# Nanobody edits against NADH-quinone oxidoreductase subunit E

The target was NADH-quinone oxidoreductase subunit E from Hyphomicrobiales, possibly a single domain of it.

Target sequence: MAHPDAVGADDLKQIKGIGPLNERKLNALGIYHFRQIAAWTQDEARWIGAFLGFRGRVEREDWIGQARARSPSVPPDEMA

Starting nanobody, numbered sequentially along the chain: EVQLVESGGGLVQAGGSLRLSCVASGITISNELMAWYRQPPGNERDWVATILLSRIYYADSVKGRFTVSRDNAKNTLYLQMNSLEPEDTATYYCWDLFLDIWGQGTLVTVSS

This is the structural model for those sequences.
């Protein structure tokens, strides 16, 4: 059986607002790690929210900030 | 009706390169959330790469060898495949995730 997760995938459900279905949708896009979410721009977060069917929620619940808190090695990115 | 049409597949020797194209037609698209998948003969579809606006994610098996790009003026998404290996043999599909539309696929065969 094909495994959608990369080795060492993070449990994205730890981010408030991400359940098992949304985690599977994110994994289908190649998003497996908090570091990937922590690096999103606001526009990228908006598009993901629209894809998941709950526009505005990603921003309101601060998924980027939640992911950043769980990614201790992520540089604060030169854009933040 | 929106259509995605892949092209550029073919037979290539190991170590070679190909560039695949995915042309969208029927309605204006942004190419803002799209992906490449591939289906090796007799196997399940495997994720290859995703483009989210300007950000691109790659499967570990293709990182450093494959590059996704797009030309919004031509409504086209590209997959540049370098250093091809026999394991890359598959039918390659582009997928518009928002519309949930797949192309017909283009066959890539890599001979040893």
């Amino acid at each position: 059986m094909a495994h959608p997760d990369a080795v060492g995938a993070d449990d994205l459900k730890q981010i408030k607002g991400i359940g098992p279905l949304n985690e599977r949708k994110l994994n289908a896009l190649g998003i497996y790690h908090f570091r990937q979410i922590a690096a999103w721009t606001q526009d990228e977060a908006r598009w993901i929210g629209a894809f998941l069917g709950f526009r505005g929620r990603v921003e309101r619940e601060d998924w980027i900030g939640q992911a950043r808190a769980r990614s201790p090695s992520v540089p604060p990115d030169e854009m933040a | 009706e929106v259509q995605l049409v892949e092209s550029g597949g073919g037979l290539v020797q190991a170590g070679g390169s190909l560039r695949l194209s995915c042309v969208a037609s029927g309605i204006t698209i942004s190419n803002e959330l799209m992906a490449w998948y591939r289906q090796p003969p007799g196997n399940e579809r495997d994720w290859v790469a995703t483009i989210l606006l300007s950000r691109i994610y790659y499967a570990d098996s293709v990182k450093g060898r494959f590059t996704v790009s797009r030309d919004n003026a031509k409504n086209t998404l590209y997959l540049q495949m370098n250093s091809l290996e026999p394991e890359d043999t598959a039918t390659y599909y582009c997928w518009d995730l928002f519309l949930d539309i797949w192309g017909q696929g283009t066959l890539v065969t890599v001979s040893s």

All structures and changes in binding described here were predicted by computation, not measured.

## CDR1 and the CDR2 contacts

The first variant, Leu33Phe/Tyr57Leu, ranked far worse than its parent, the starting design. In the parent, Leu33 of CDR1 lay against target Leu29 and Phe51, while Tyr57 of CDR2 touched target Ile31 and Gln36 and hydrogen-bonded to Trp40. The variant could not be placed reliably on the target. Phenylalanine adds bulk and leucine cannot make the tyrosine's hydrogen bond, but the pair did not separate these possible causes.

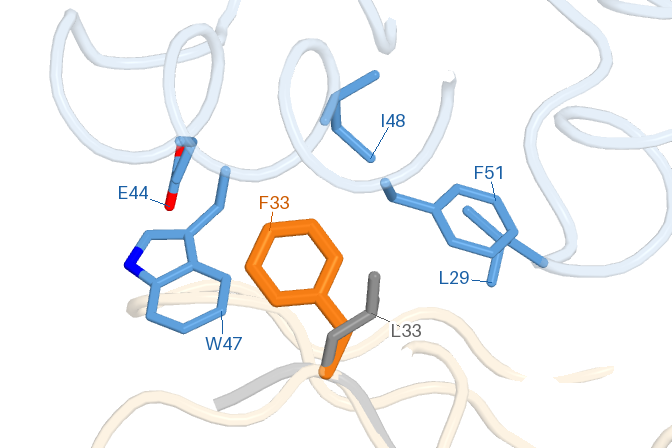
Leu33Phe laid onto the parent's pose near target Leu29 and Phe51, with the old side chain gray, the new one orange and target residues blue. Dashes in these pictures mark polar contacts in a single prediction; the discussion ignores those that don't recur across predictions.

Arg55Glu was predicted to bind much more weakly. Arg55, in CDR2, had formed a salt bridge with target Glu44 and a hydrogen bond to the backbone of target Ala39. No dependable complex emerged for the variant. Glutamate probably put a negative charge beside another negative charge while removing a hydrogen-bond donor.

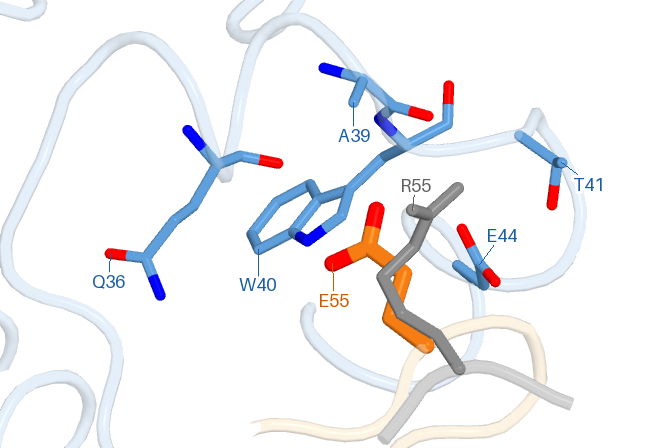
Arg55Glu laid onto the parent's pose near target Ala39 and Glu44.

Thr50Trp also ranked far below the parent. This CDR2 threonine had rested against target Leu29 and hydrogen-bonded to its backbone. The variant's binding mode was uncertain, but a large indole is plausibly a poor substitute for a small hydroxyl-bearing side chain so close to the target's main chain.

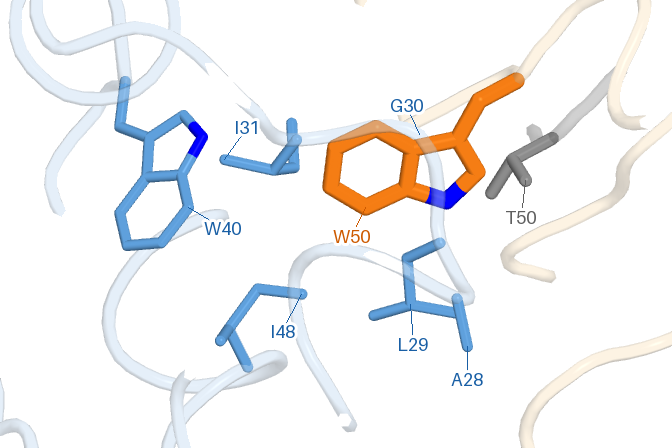
Thr50Trp beside target Leu29, Gly30 and Ile31.

With Tyr57Lys, predicted binding was much worse, and the model settled on no trustworthy arrangement. Lysine can donate hydrogen bonds, but its flexible, charged chain offers no flat ring to lay against target Ile31 and Gln36. Being long and polar appeared insufficient at this position.

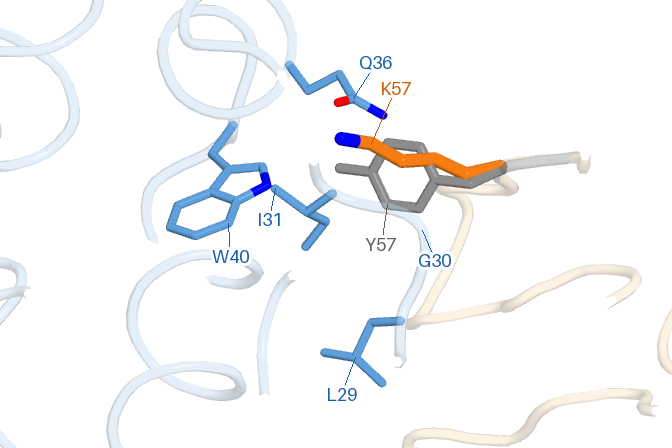
Tyr57Lys laid onto the parent's pose near target Ile31, Gln36 and Trp40.

Tyr57His ranked far worse too, again without a reliable complex. Histidine keeps an aromatic ring and can form hydrogen bonds, so it is a closer mimic of tyrosine. It is shorter, however, and may have been unable to cover target Ile31 and reach target Trp40 at once.

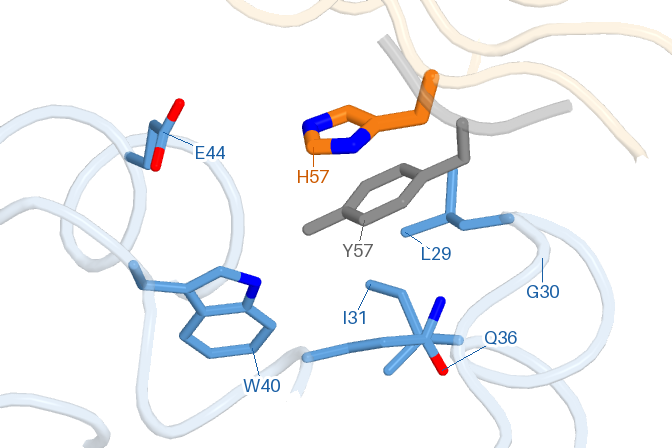
Tyr57His near target Ile31, Gln36 and Trp40.

## The surface around target Leu29 and Phe51

Thr50Gly/Leu97Asn was predicted to bind far more weakly. Both original residues had touched target Leu29, and Leu97 of CDR3 had also reached target Phe51. Glycine removed the threonine side chain, while asparagine brought a polar amide to a position facing nonpolar residues. Either could explain why the variant had no well-defined placement.

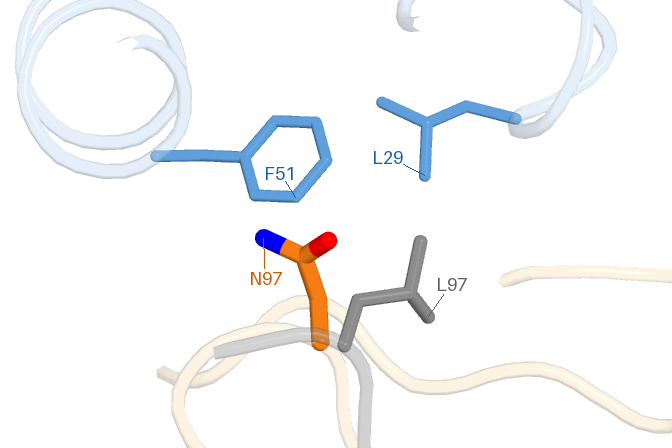
Leu97Asn laid onto the parent's pose near target Leu29 and Phe51.

## CDR2 and CDR3 along the helix bearing target Trp47

Leu52Pro ranked far worse than the parent. Leu52, in CDR2, had leaned against Glu44 and Ile48 on a target helix. Proline has less reach, lacks a backbone NH and restricts the chain's shape, so it may have both lost these contacts and distorted the loop. The modelled complex was too uncertain to tell.

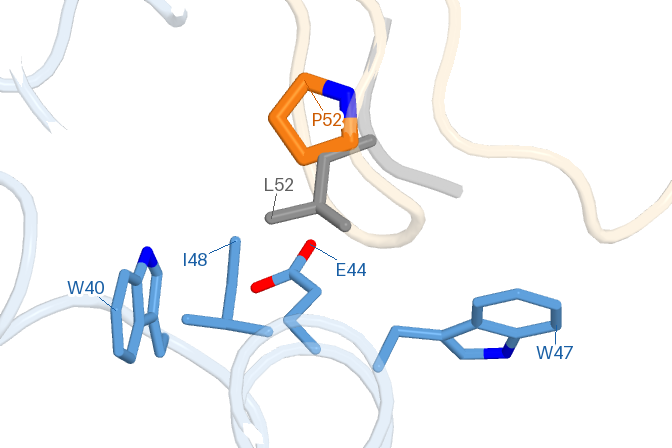
Leu52Pro laid onto the parent's pose near target Glu44 and Ile48.

Phe98Ile was predicted to bind better and became the new parent. In CDR3, Phe98 had touched target Ala50 and Phe51; isoleucine kept both contacts and added target Trp47. Elsewhere, binder Leu52 gained target Trp40, while binder Leu33 lost target Leu29. The compact, branched side chain may have fitted between the target's aromatic rings more easily than another ring did.

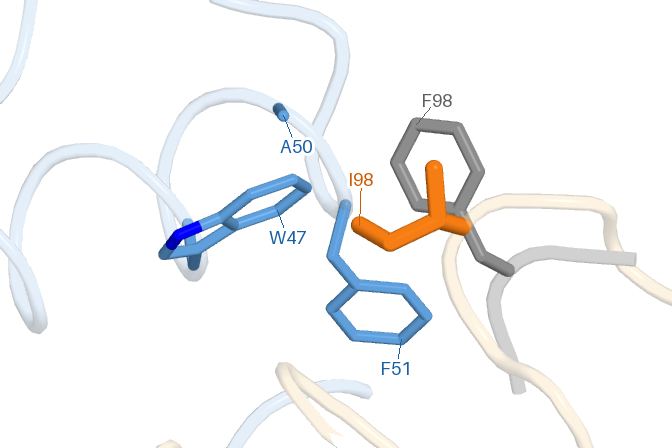
Phe98Ile against target Trp47, Ala50 and Phe51.

## The CDR2 loop from target Ile31 to Glu44

On this parent, Tyr57Gln ranked far worse and gave no credible complex. Glutamine offers a hydrogen-bonding amide but little nonpolar surface for target Ile31. Together with lysine and histidine, it suggested that the site rewards tyrosine's particular combination of a broad ring and a hydroxyl at its far end.

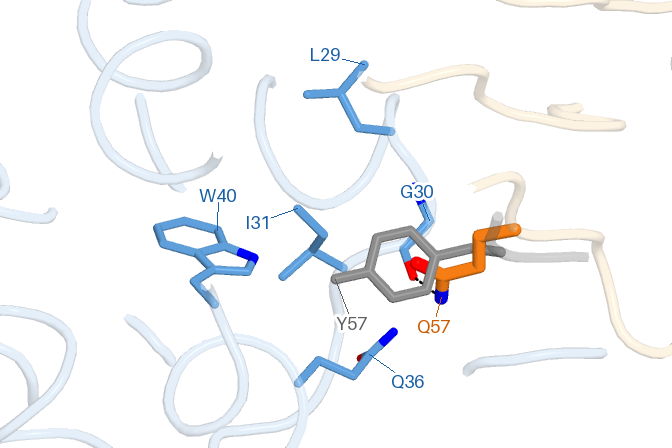
Tyr57Gln near target Ile31, Gln36 and Trp40.

Leu53Gly left predicted binding about the same, and the parent was retained. Leu53 of CDR2 had lain across target Asp43, Glu44 and Trp47, whereas glycine only grazed that tryptophan. Binder Leu33 gained target Ile48 and binder Leu52 gained target Trp47, but binder Ile98 lost target Ala50 and Phe51. Gains and losses may have cancelled, showing that a side chain can touch several residues and still be dispensable.

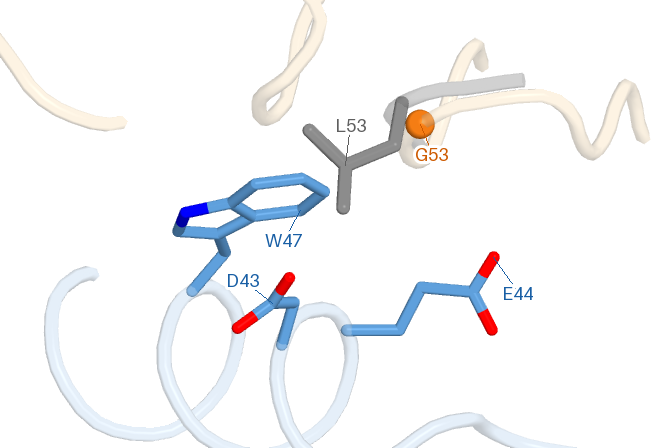
Leu53Gly beside target Asp43, Glu44 and Trp47.

Leu52Pro/Ser54Lys was predicted to bind much worse. In this parent, Leu52 contacted target Trp40, Glu44 and Ile48, and Ser54, also in CDR2, just brushed Glu44. A lysine might have paired with that glutamate, but no reliable complex was obtained. Proline at position 52 had already been damaging alone, so this variant said little about the lysine.

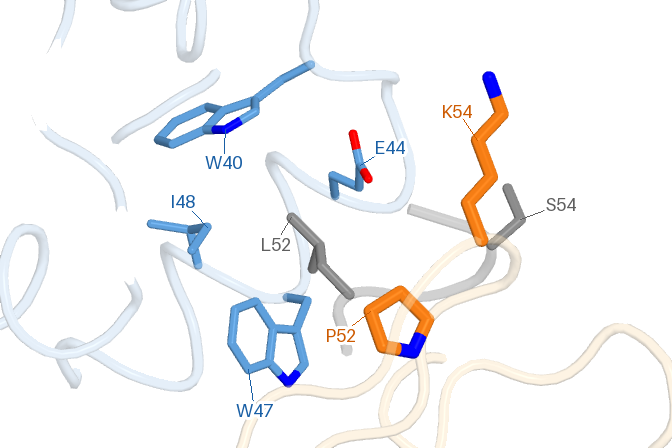
Leu52Pro/Ser54Lys near target Trp40, Glu44, Trp47 and Ile48.

Leu53Gly/Arg55His was predicted to bind more tightly, and both edits were carried forward. His55 kept the hydrogen bond to the backbone of target Ala39 and replaced arginine's salt bridge to target Glu44 with a hydrogen bond. Gly53 made only slight contact with target Glu44 and Trp47, while the backbone of binder Ser54 gained a hydrogen bond to Glu44.

As with Leu53Gly alone, binder Leu33 reached target Ile48 and binder Leu52 reached target Trp47. Since glycine by itself had been neutral, adding histidine appeared to make the difference, though it may have needed the glycine. The shorter side chain perhaps let the loop settle around target Glu44.

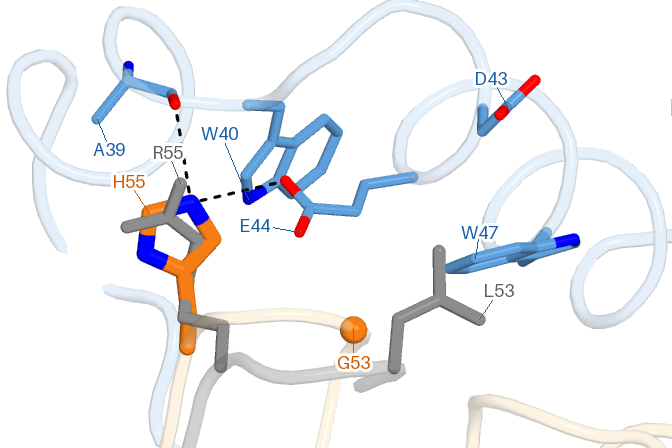
Leu53Gly/Arg55His near target Ala39, Asp43, Glu44 and Trp47.

## CDR3 against target Leu29

Leu97Pro ranked better and was kept in the parent. Proline touched target Leu29 and Phe51, just as leucine had. The contact changes lay nearby: binder Leu33 traded target Ile48 for Leu29, and binder Trp95 also gained Leu29. A small nonpolar ring may have steadied CDR3 and let its neighbours close around that leucine. The contrast with position 52 showed how strongly proline's effect depends on its setting.

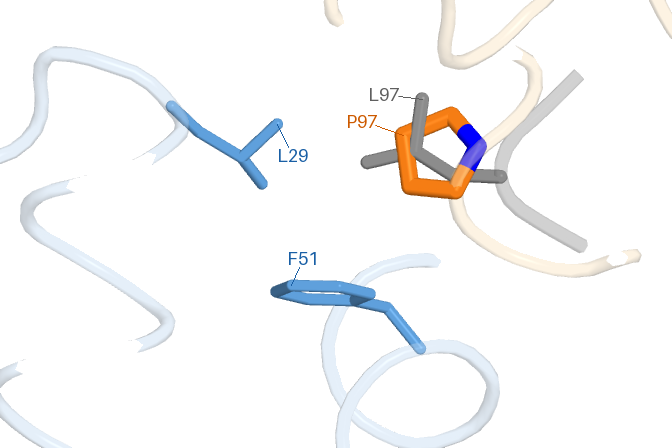
Leu97Pro against target Leu29 and Phe51.

## The neighbourhood of target Glu44 and Trp47

His55Met was predicted to bind far more weakly, and its position on the target was unresolved. Methionine cannot donate the hydrogen bonds that histidine had made to target Glu44 and the Ala39 backbone. Arginine and histidine both supported a complex, whereas glutamate and methionine did not, which pointed to a need for a side-chain donor.

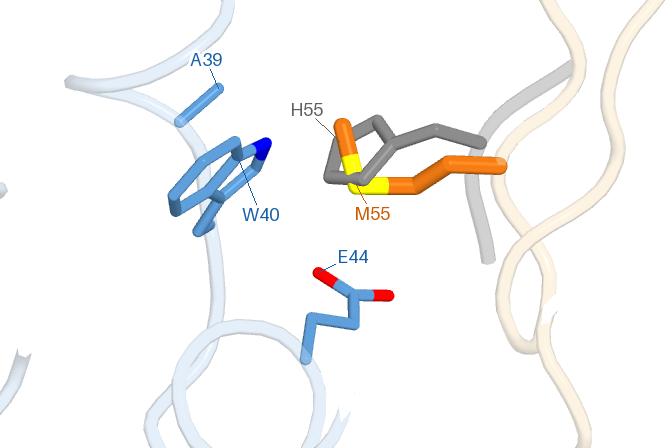
His55Met laid onto the parent's pose near target Ala39, Trp40 and Glu44.

Leu52Phe ranked worse than the parent. Phenylalanine touched the same target residues as leucine: Trp40, Glu44, Trp47 and Ile48. The contacts therefore did not explain the decline, although a rigid ring may have fitted this space less comfortably.

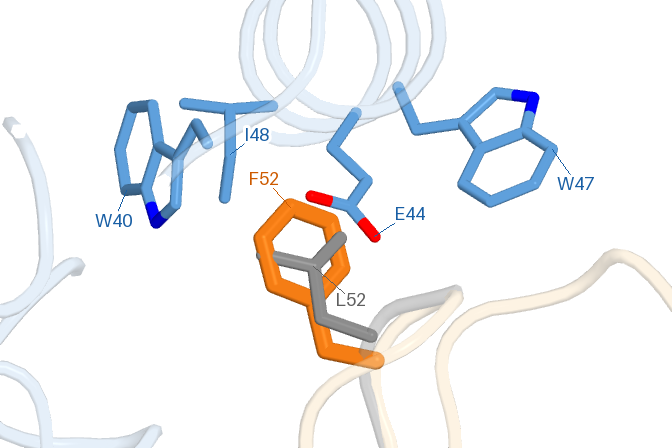
Leu52Phe among target Trp40, Glu44, Trp47 and Ile48.

Glu32His made essentially no difference to predicted binding and was not adopted. Both side chains at this CDR1 position rested against target Trp47, with no contact changes elsewhere. Neither the acid's charge nor the imidazole ring seemed to offer an advantage there.

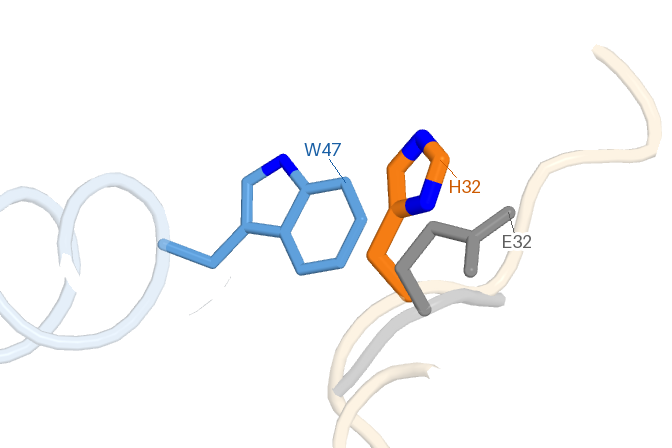
Glu32His beside target Trp47.

Ser54Lys/Pro97Trp was predicted to bind much worse. Lys54 kept the backbone hydrogen bond to target Glu44 but lost the one made by serine's side chain, and formed no salt bridge. Trp97 touched target Ala50 and Phe51 but left Leu29. Binder Ile98 lost target Trp47, Ala50 and Phe51, while binder His55 gained target Trp40. The bulky tryptophan may have displaced its neighbour, but the lost serine bond could also have contributed.

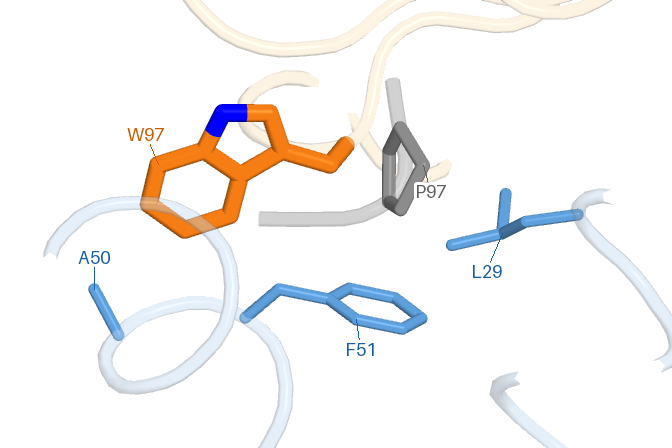
Pro97Trp near target Leu29, Ala50 and Phe51.

## The whole interface

The best design carried Leu53Gly/Arg55His/Leu97Pro/Phe98Ile. It ranked far better than the starting nanobody, and its interface was predicted with confidence.

Final sequence: EVQLVESGGGLVQAGGSLRLSCVASGITISNELMAWYRQPPGNERDWVATILGSHIYYADSVKGRFTVSRDNAKNTLYLQMNSLEPEDTATYYCWDPILDIWGQGTLVTVSS

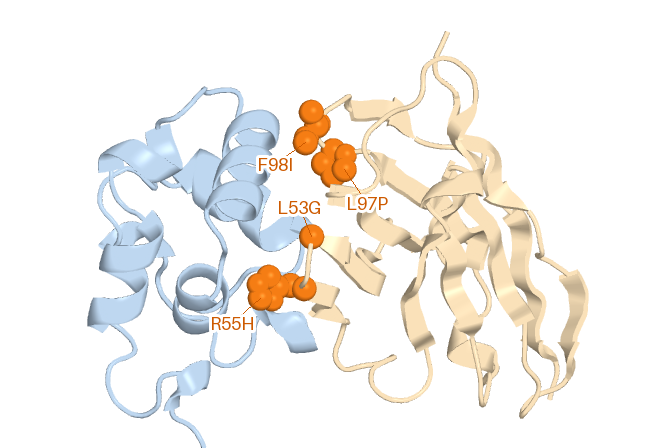
The final complex, with the target pale blue, the binder pale orange and side chains that differ from the start shown as orange spheres.

The predictions favored compact nonpolar side chains on the target's hydrophobic surface. Binder Pro97, with Leu33 and Trp95, covered target Leu29 and Phe51, and Ile98 met target Trp47, Ala50 and Phe51. Binder Leu52 lay among target Trp40, Glu44, Trp47 and Ile48. At positions 52 and 98, a branched aliphatic residue was preferred to phenylalanine.

The polar contacts appeared to need well-placed hydrogen-bonding groups. Binder His55 linked target Glu44 to the Ala39 backbone, with Ser54 also bonding to Glu44. Binder Thr50 met the backbone of target Leu29, and Tyr57 combined a bond to target Trp40 with contact at Ile31 and Gln36. Binder framework residues Tyr37 and Trp47 contacted the target's Ala28 to Gly30 stretch, but were never varied.

Binder position 53 tolerated glycine, and position 32 tolerated histidine. The predictions argued against replacing Tyr57, putting tryptophan at 50 or proline at 52, and using an acidic or nonpolar side chain at 55. Phenylalanine at 33, glycine at 50, lysine at 54, and asparagine or tryptophan at 97 appeared only in poorly ranked pairs, so they remained suspect without being individually ruled out.